Engineer: The target is a DUF4911 domain-containing protein from a Deltaproteobacteria bacterium, possibly one domain of it: MRETVTVHVRIPRREIAYFNFLLESYEGLASVSTLDPKEGVLELQVPPELMGELEAFLSGLREEIPLELLEVEPPQAP

The starting binder is an antibody Fv: VH: QVQLQESGAEVMKPGASVKISCKATGYTIKKYTTEWMKQRPGGGLEYIGEIDASFGRTYYNEKFKGKATFTADTSSNTAYMQLSSLTSEDSAVYYCARGLLTIEYWGQGTTLTVSS VL: DIELTQSPATLSVTPGDSVSLSCRASQSVDVFLHWYQQKSHEPPRLLIKYVSVLQSGIPSRFSGSGSGTDFTLSINSVETEDFGMYFCGQGLSTPITFGGGTKLEIK

Co-folded model of the target and the binder:
Amino acid sequence: MRETVTVHVRIPRREIAYFNFLLESYEGLASVSTLDPKEGVLELQVPPELMGELEAFLSGLREEIPLELLEVEPPQAP
Amino acid sequence: QVQLQESGAEVMKPGASVKISCKATGYTIKKYTTEWMKQRPGGGLEYIGEIDASFGRTYYNEKFKGKATFTADTSSNTAYMQLSSLTSEDSAVYYCARGLLTIEYWGQGTTLTVSS
Amino acid sequence: DIELTQSPATLSVTPGDSVSLSCRASQSVDVFLHWYQQKSHEPPRLLIKYVSVLQSGIPSRFSGSGSGTDFTLSINSVETEDFGMYFCGQGLSTPITFGGGTKLEIK
């Protein structure tokens, strides 16, 4: 049974700490891990019912920093 | 209130080009992607592609490469799709929509009729 | 391309009936399955995103379920404004694809 949706984003390396700090203020929205620190690729795990909130968070952040939505991966990759 | 207003219906001759506009209100097109869809008579929906105005990035479904071209004007908050070398197979309703993670709000649609 | 197959093609029901619409994907789309409603002469509108999450403003009589390749849109006690076309769409794999639709019509 799946509990989260996986989303990948790319941001400038210098913004990773800022991104993590901002995301932390949205208690329970998503967990984040860094997949590629050199390229600034982050992995987000989001409950499906909160995808709308994640979209609002990402769209708001796109006014401040370059944020690119990458391919989405299923949580159950082999 | 989020709205996407498309340009009006077009009647075109084969071989011509048309440019459909999609003016967004209630949000800034730089914050989202603009998605484009085609709906044939009979109801089928096809995804044409998208433009991310923040990065100038486009994606085109392989079926529409060379047919569709996306641009955006952030100062007027308007996205555009140009369809070239029109044929009768291009007759359809064309929608723009706001995206990022989901295709959420759709424009009213632009009916394109290509006839000789 | 991921093919989405909707069934039945047409459902004829009386207001007050409860119905279920099926969408099957040719390969797993995980939770990236969305449902759209299109009434006559209107654009599609998003009803349900990520299988089961109602879009803001959508009545609670709509619900979604399923996983992987098999998905269901349910309408509990159909109202007269619910008649129209229903499409599923997948957002996992590019190109984004849509099902052929189910027409919900009055019996």

Where does it sit?

Analyst: Against a helical stretch of the target from M51 to E63, the loop that follows it, and nearby strand residues such as V5 and V7. Every structure and outcome here is a computer prediction, with nothing measured. H: and L: mark the binder's heavy and light chains, each numbered sequentially, and residues without a prefix are the target's.

Engineer: Is this binder improved by L:Y50->V?

Analyst: It appears not; predicted binding worsens. In CDR-L2, L:Y50 rests against target M51, and an aromatic ring is a good partner for methionine. Valine may be too short to do the same, though the variant cannot be placed reliably enough to tell. The starting design remains the running best.

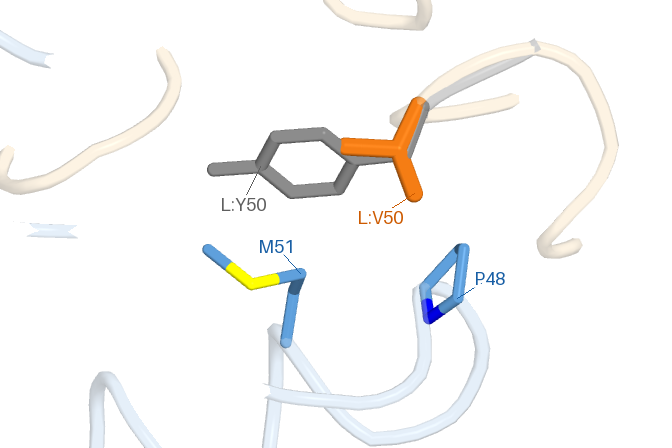
L:Y50->V laid onto the earlier pose near P48 and M51, with the old side chain gray, the new one orange and target residues blue. Here and below, any dashes link polar atoms that lie close in one sampled model; the text counts only contacts that most of the models share.

Engineer: How should L:Y50->E be ranked against the running best?

Analyst: Below it in predicted binding, so tyrosine stays. The pose is again uncertain. Glutamate brings a charge to a position facing nonpolar M51, but what it shares with valine is the missing ring, which may be the main cost.

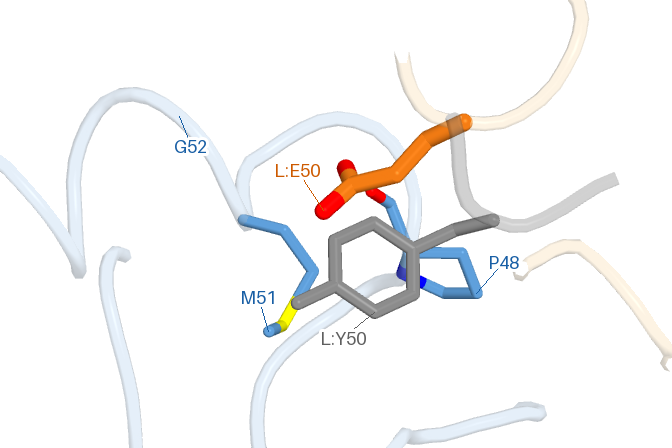
L:Y50->E with target P48, M51 and G52.

Engineer: Might H:D52->E be expected to bind more poorly?

Analyst: Yes, poorer binding is expected, and it is dropped. H:D52 in CDR-H2 forms a salt bridge with target R62. Glutamate keeps the charge and adds a methylene, yet no dependable pose emerges. That suggests the bridge needs the right reach as well as the right charge.

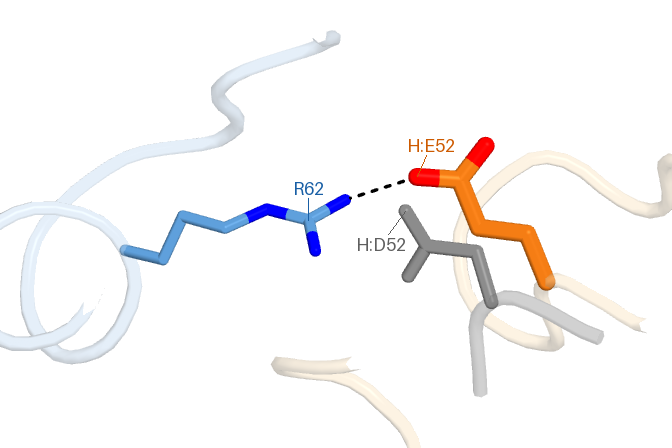
H:D52->E with target R62.

Engineer: Is H:L101->N favourable or unfavourable?

Analyst: Unfavourable, by prediction. This CDR-H3 leucine lies against target M51, E55 and L69, and its backbone hydrogen-bonds to E55. Asparagine is similar in size but polar, so it probably suits that largely greasy spot poorly. Its own contacts are unresolved, and leucine stays.

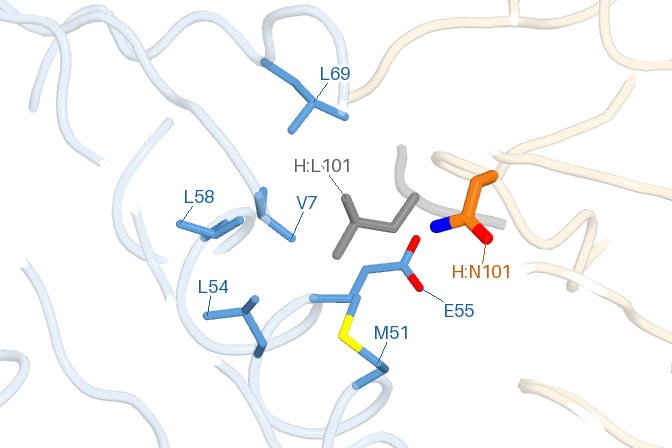
H:L101->N laid onto the earlier pose, among target V7, M51, L54, E55, L58 and L69.

Engineer: Rate H:T28->V together with H:L101->V: helps, hurts, or neutral?

Analyst: The pair is predicted to hurt and is discarded. H:T28 in CDR-H1 has no lasting contact with the target, so suspicion falls on H:L101, where valine stays hydrophobic but reaches less far toward M51 and L69. Without a trustworthy pose or either mutation alone, that is only an inference.

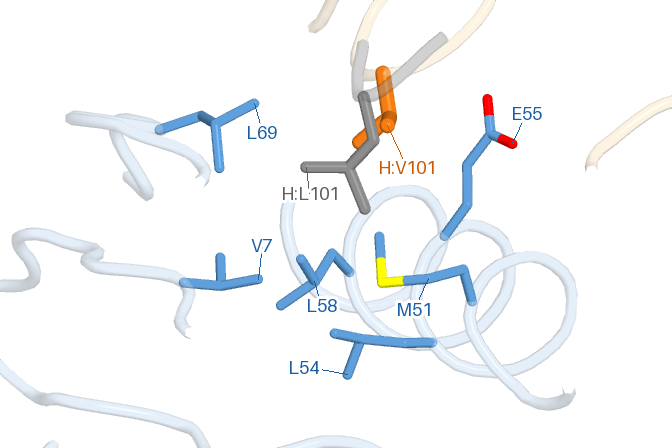
H:L101->V with target V7, M51, L54, E55, L58 and L69.

Engineer: Does H:F55->K improve the binder?

Analyst: It appears not; modelled binding weakens. The CDR-H2 phenylalanine covers the target loop at P66, L67 and E68. Lysine could in principle pair with E68, but the variant settles into no clear pose. A broad nonpolar face seems to suit this loop better than a flexible charged chain, and H:F55 is retained.

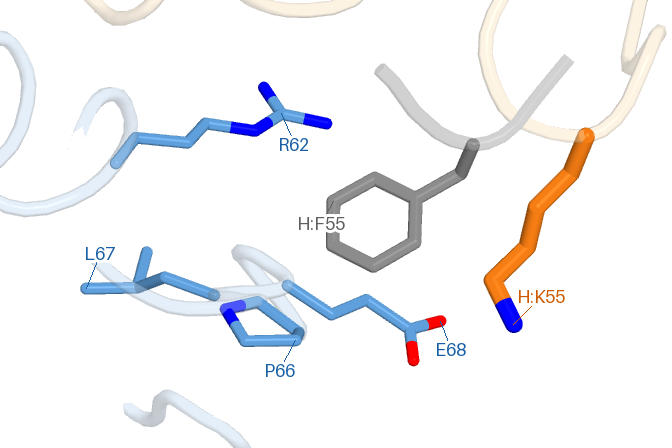
H:F55->K with target R62, P66, L67 and E68.

Engineer: Where does H:L101->G rank against the running best?

Analyst: Below it, in the prediction, with its placement in doubt. Glycine removes the side chain that meets target M51 and L69 and makes CDR-H3 more flexible. Along with asparagine and valine, it suggests a need for both bulk and hydrophobicity here. The starting design still stands.

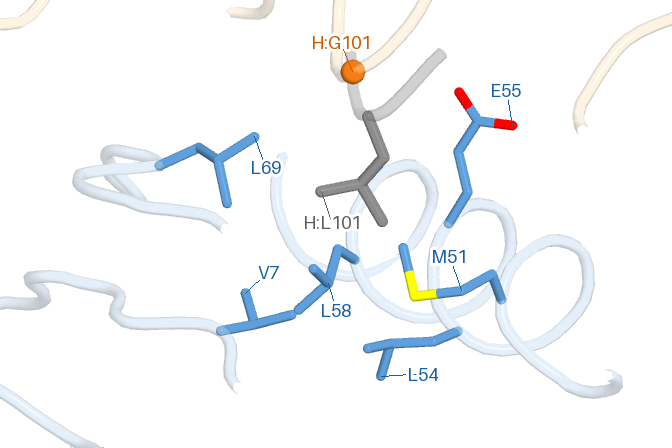
H:L101->G with target V7, M51, L54, E55, L58 and L69.

Engineer: Might L:V31->R bind more poorly?

Analyst: No; predicted binding is similar. The CDR-L1 valine only grazes target R2 and V5, whereas arginine leans on P48. Elsewhere, H:K31 loses its salt bridge to E63, and L:D30 loses contact with P74. The gain and losses may cancel, and the mutation is not kept.

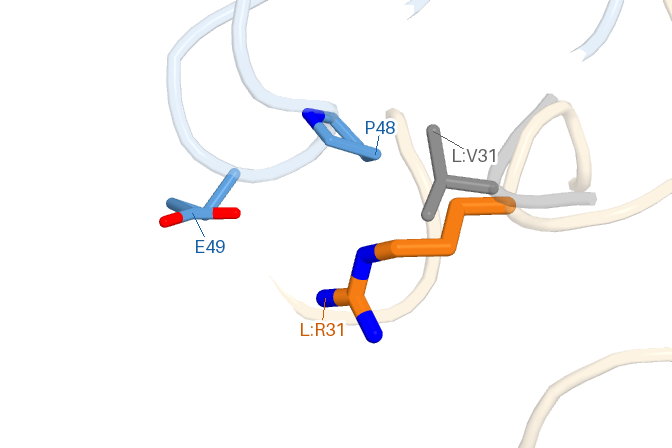
L:V31->R near target P48 and E49, with the old binder laid onto the new pose.

Engineer: Is H:K30->T favourable or unfavourable?

Analyst: Neither; it looks neutral in the model. This CDR-H1 position hydrogen-bonds to target R62 through its backbone, which threonine does equally well. H:T102 gains packing against E55 and L:K49 gains a salt bridge to it, while the bridge from H:K31 to E63 goes. The running best is unchanged.

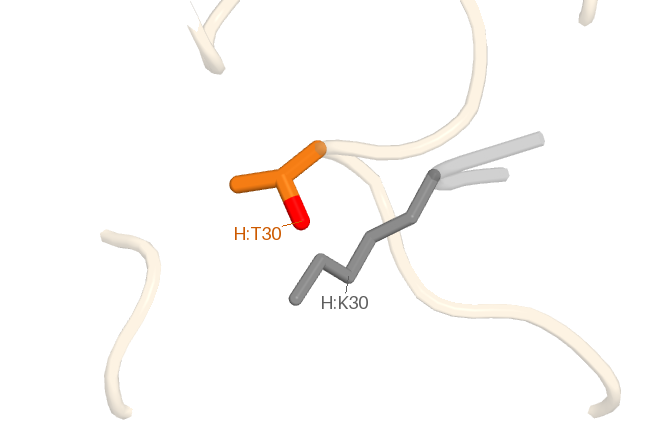
H:K30->T, with no target residue close enough to be drawn.

Engineer: Does H:S54->Q help, hurt, or make no difference?

Analyst: It is predicted to help. Serine in CDR-H2 only brushes target R62. Glutamine lies against that residue and hydrogen-bonds to the backbone of R62 and L67. Its longer side chain apparently carries an amide to backbone groups that serine cannot reach, where the helix gives way to the loop. This becomes the running best.

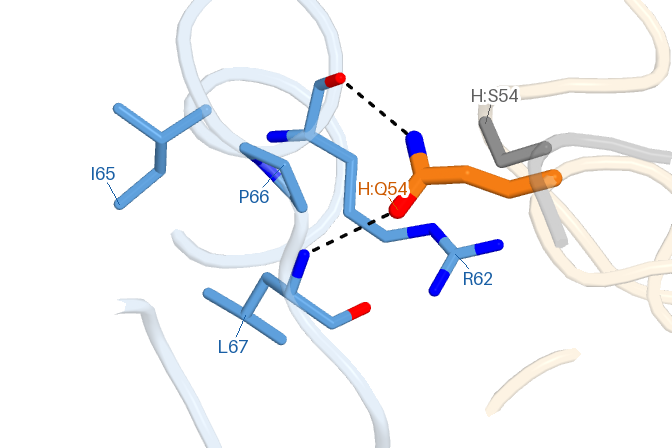
H:S54->Q with target R62, I65, P66 and L67.

Engineer: Is that design improved by H:D52->Y?

Analyst: It appears not; predicted binding is far worse, and no reliable pose is found. Tyrosine gives up the salt bridge to target R62 and puts a large ring in place of a small acid. Since glutamate also does worse, the position probably needs a side chain that is both short and negative. Aspartate stays.

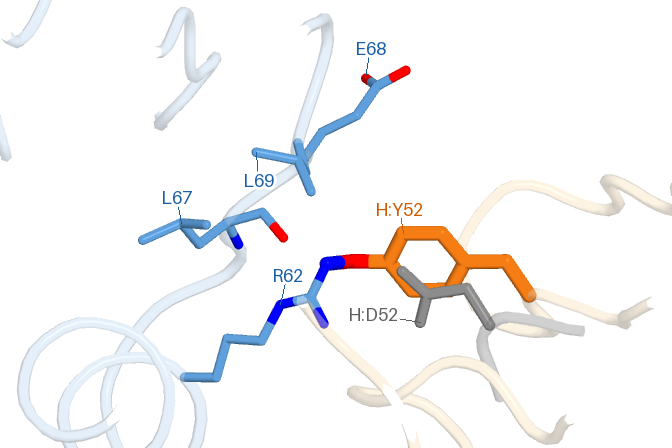
H:D52->Y with target R62, L67, E68 and L69.

Engineer: How does H:L101->K combined with L:D30->W rank?

Analyst: Below the running best in predicted binding. Lysine keeps the backbone hydrogen bond to target E55 and contacts E55, L69 and V72, but loses M51. In CDR-L1, tryptophan replaces an aspartate lying near the like-charged E3, and packs against E3, P74 and P75. H:Y32 shifts its packing from S59 to E63 and hydrogen-bonds there, while L:Y50 gains a hydrogen bond to E55.

Despite those additions, neither mutation is kept. A charge in leucine's nonpolar seat is a plausible cause, consistent with the other replacements there, but the two effects cannot be separated.

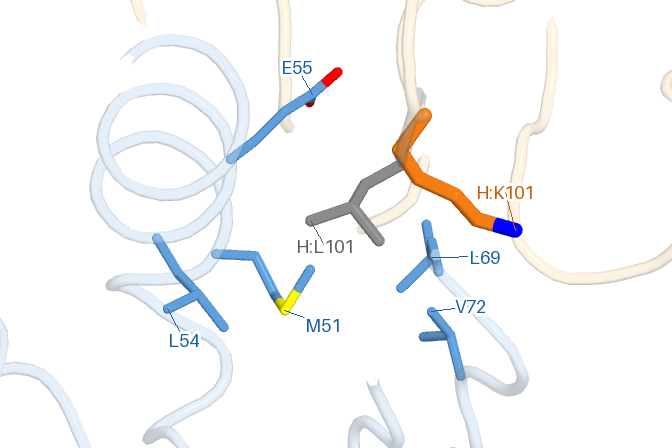
H:L101->K with target M51, L54, E55, L69 and V72.

Engineer: Might H:K31->N be expected to bind more poorly?

Analyst: No; the prediction is that it binds better. The CDR-H1 lysine touches target S59 and E63, forms a salt bridge with E63, and hydrogen-bonds to R62 through its backbone. Asparagine trades the bridge for a hydrogen bond to E63, keeps the rest, and adds packing against R62. H:R57 also moves away from the like-charged R10, though it stops packing against E68. A compact amide may fit this helix better than a long lysine, whose exposed salt bridge may be worth little. It joins H:Q54 in the running best.

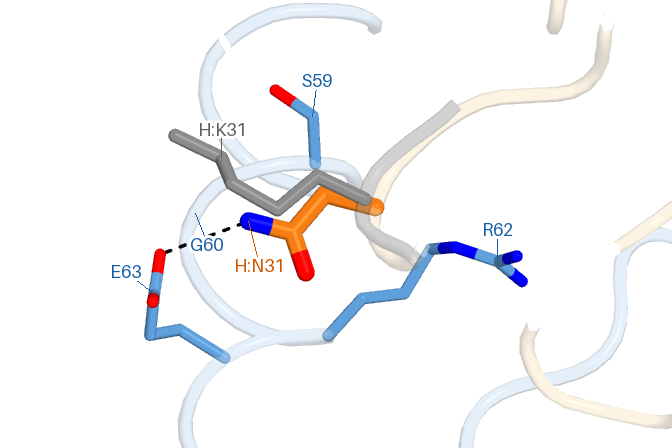
H:K31->N with target S59, G60, R62 and E63.

Engineer: Is H:T102->M favourable or unfavourable?

Analyst: Neither; it is predicted to be neutral. Threonine at this CDR-H3 position makes only glancing contact with target E55, and so does methionine. The extra nonpolar length seems to find nothing to cover, so threonine remains.

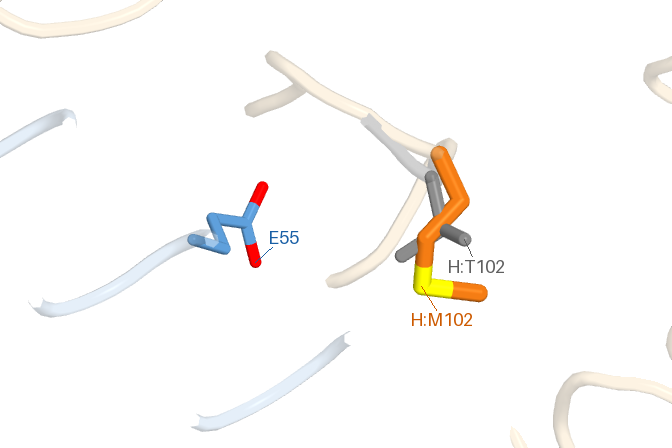
H:T102->M with target E55.

Engineer: Rate L:F32->L together with L:S93->R.

Analyst: The pair helps, according to the prediction, and is carried forward. In CDR-L1, phenylalanine lies against target V5, V72, E73 and P74, while leucine just skims V5. Position L:93 in CDR-L3 has no persistent contact as either serine or arginine. Those local contacts do not explain the gain. Elsewhere, H:R98 gains a salt bridge to E55 and H:L101 gains contact with L58, so CDR-H3 may sit better against the helix. Neither mutation can be credited alone.

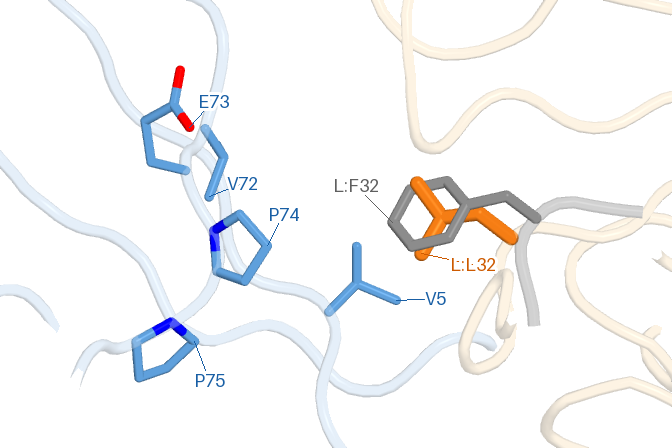
L:F32->L with target V5, V72, E73, P74 and P75.

Engineer: Which design is best overall?

Analyst: The one carrying H:S54->Q, H:K31->N, L:F32->L and L:S93->R. It is predicted to bind far better than the start, and its interface is modelled with confidence: VH: QVQLQESGAEVMKPGASVKISCKATGYTIKNYTTEWMKQRPGGGLEYIGEIDAQFGRTYYNEKFKGKATFTADTSSNTAYMQLSSLTSEDSAVYYCARGLLTIEYWGQGTTLTVSS VL: DIELTQSPATLSVTPGDSVSLSCRASQSVDVLLHWYQQKSHEPPRLLIKYVSVLQSGIPSRFSGSGSGTDFTLSINSVETEDFGMYFCGQGLRTPITFGGGTKLEIK

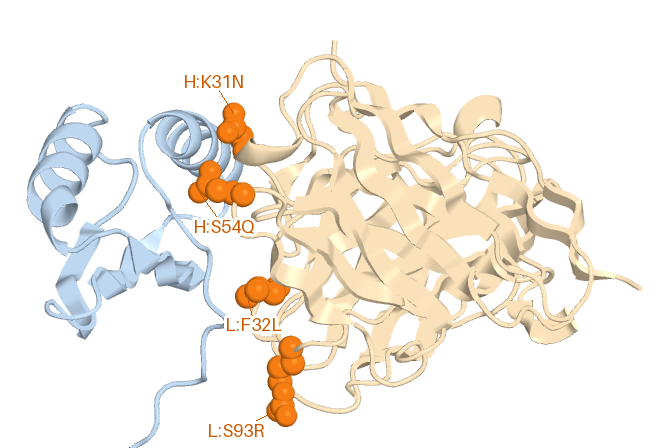
The whole final complex, with the target pale blue, the binder pale orange and side chains that differ from the start as orange spheres.

Engineer: What does this target want from a binder?

Analyst: The predictions favor a hydrophobic anchor with well-fitted polar contacts beside it. Leucine at H:101 meets target V7, M51, L54, L58 and L69, with H:L100 alongside on the helix. Aromatic rings are favored at L:50, against M51, and at H:55, over the loop from P66 to E68.

Target R62 is the polar hub. The predictions favor a short acid at H:52 for its charge, glutamine at H:54 for the backbone of R62 and L67, and asparagine at H:31 for neighbouring E63. In the final model, H:R98 pairs with E55 and H:R57 with E68. The substitutions tried at H:30, H:102 and L:31 make little difference.

The predictions argue against shrinking H:L101 or making it polar, enlarging H:D52, or stripping the rings from L:Y50 and H:F55. They also caution against judging a step by added contacts alone, since a design can gain them and still rank lower.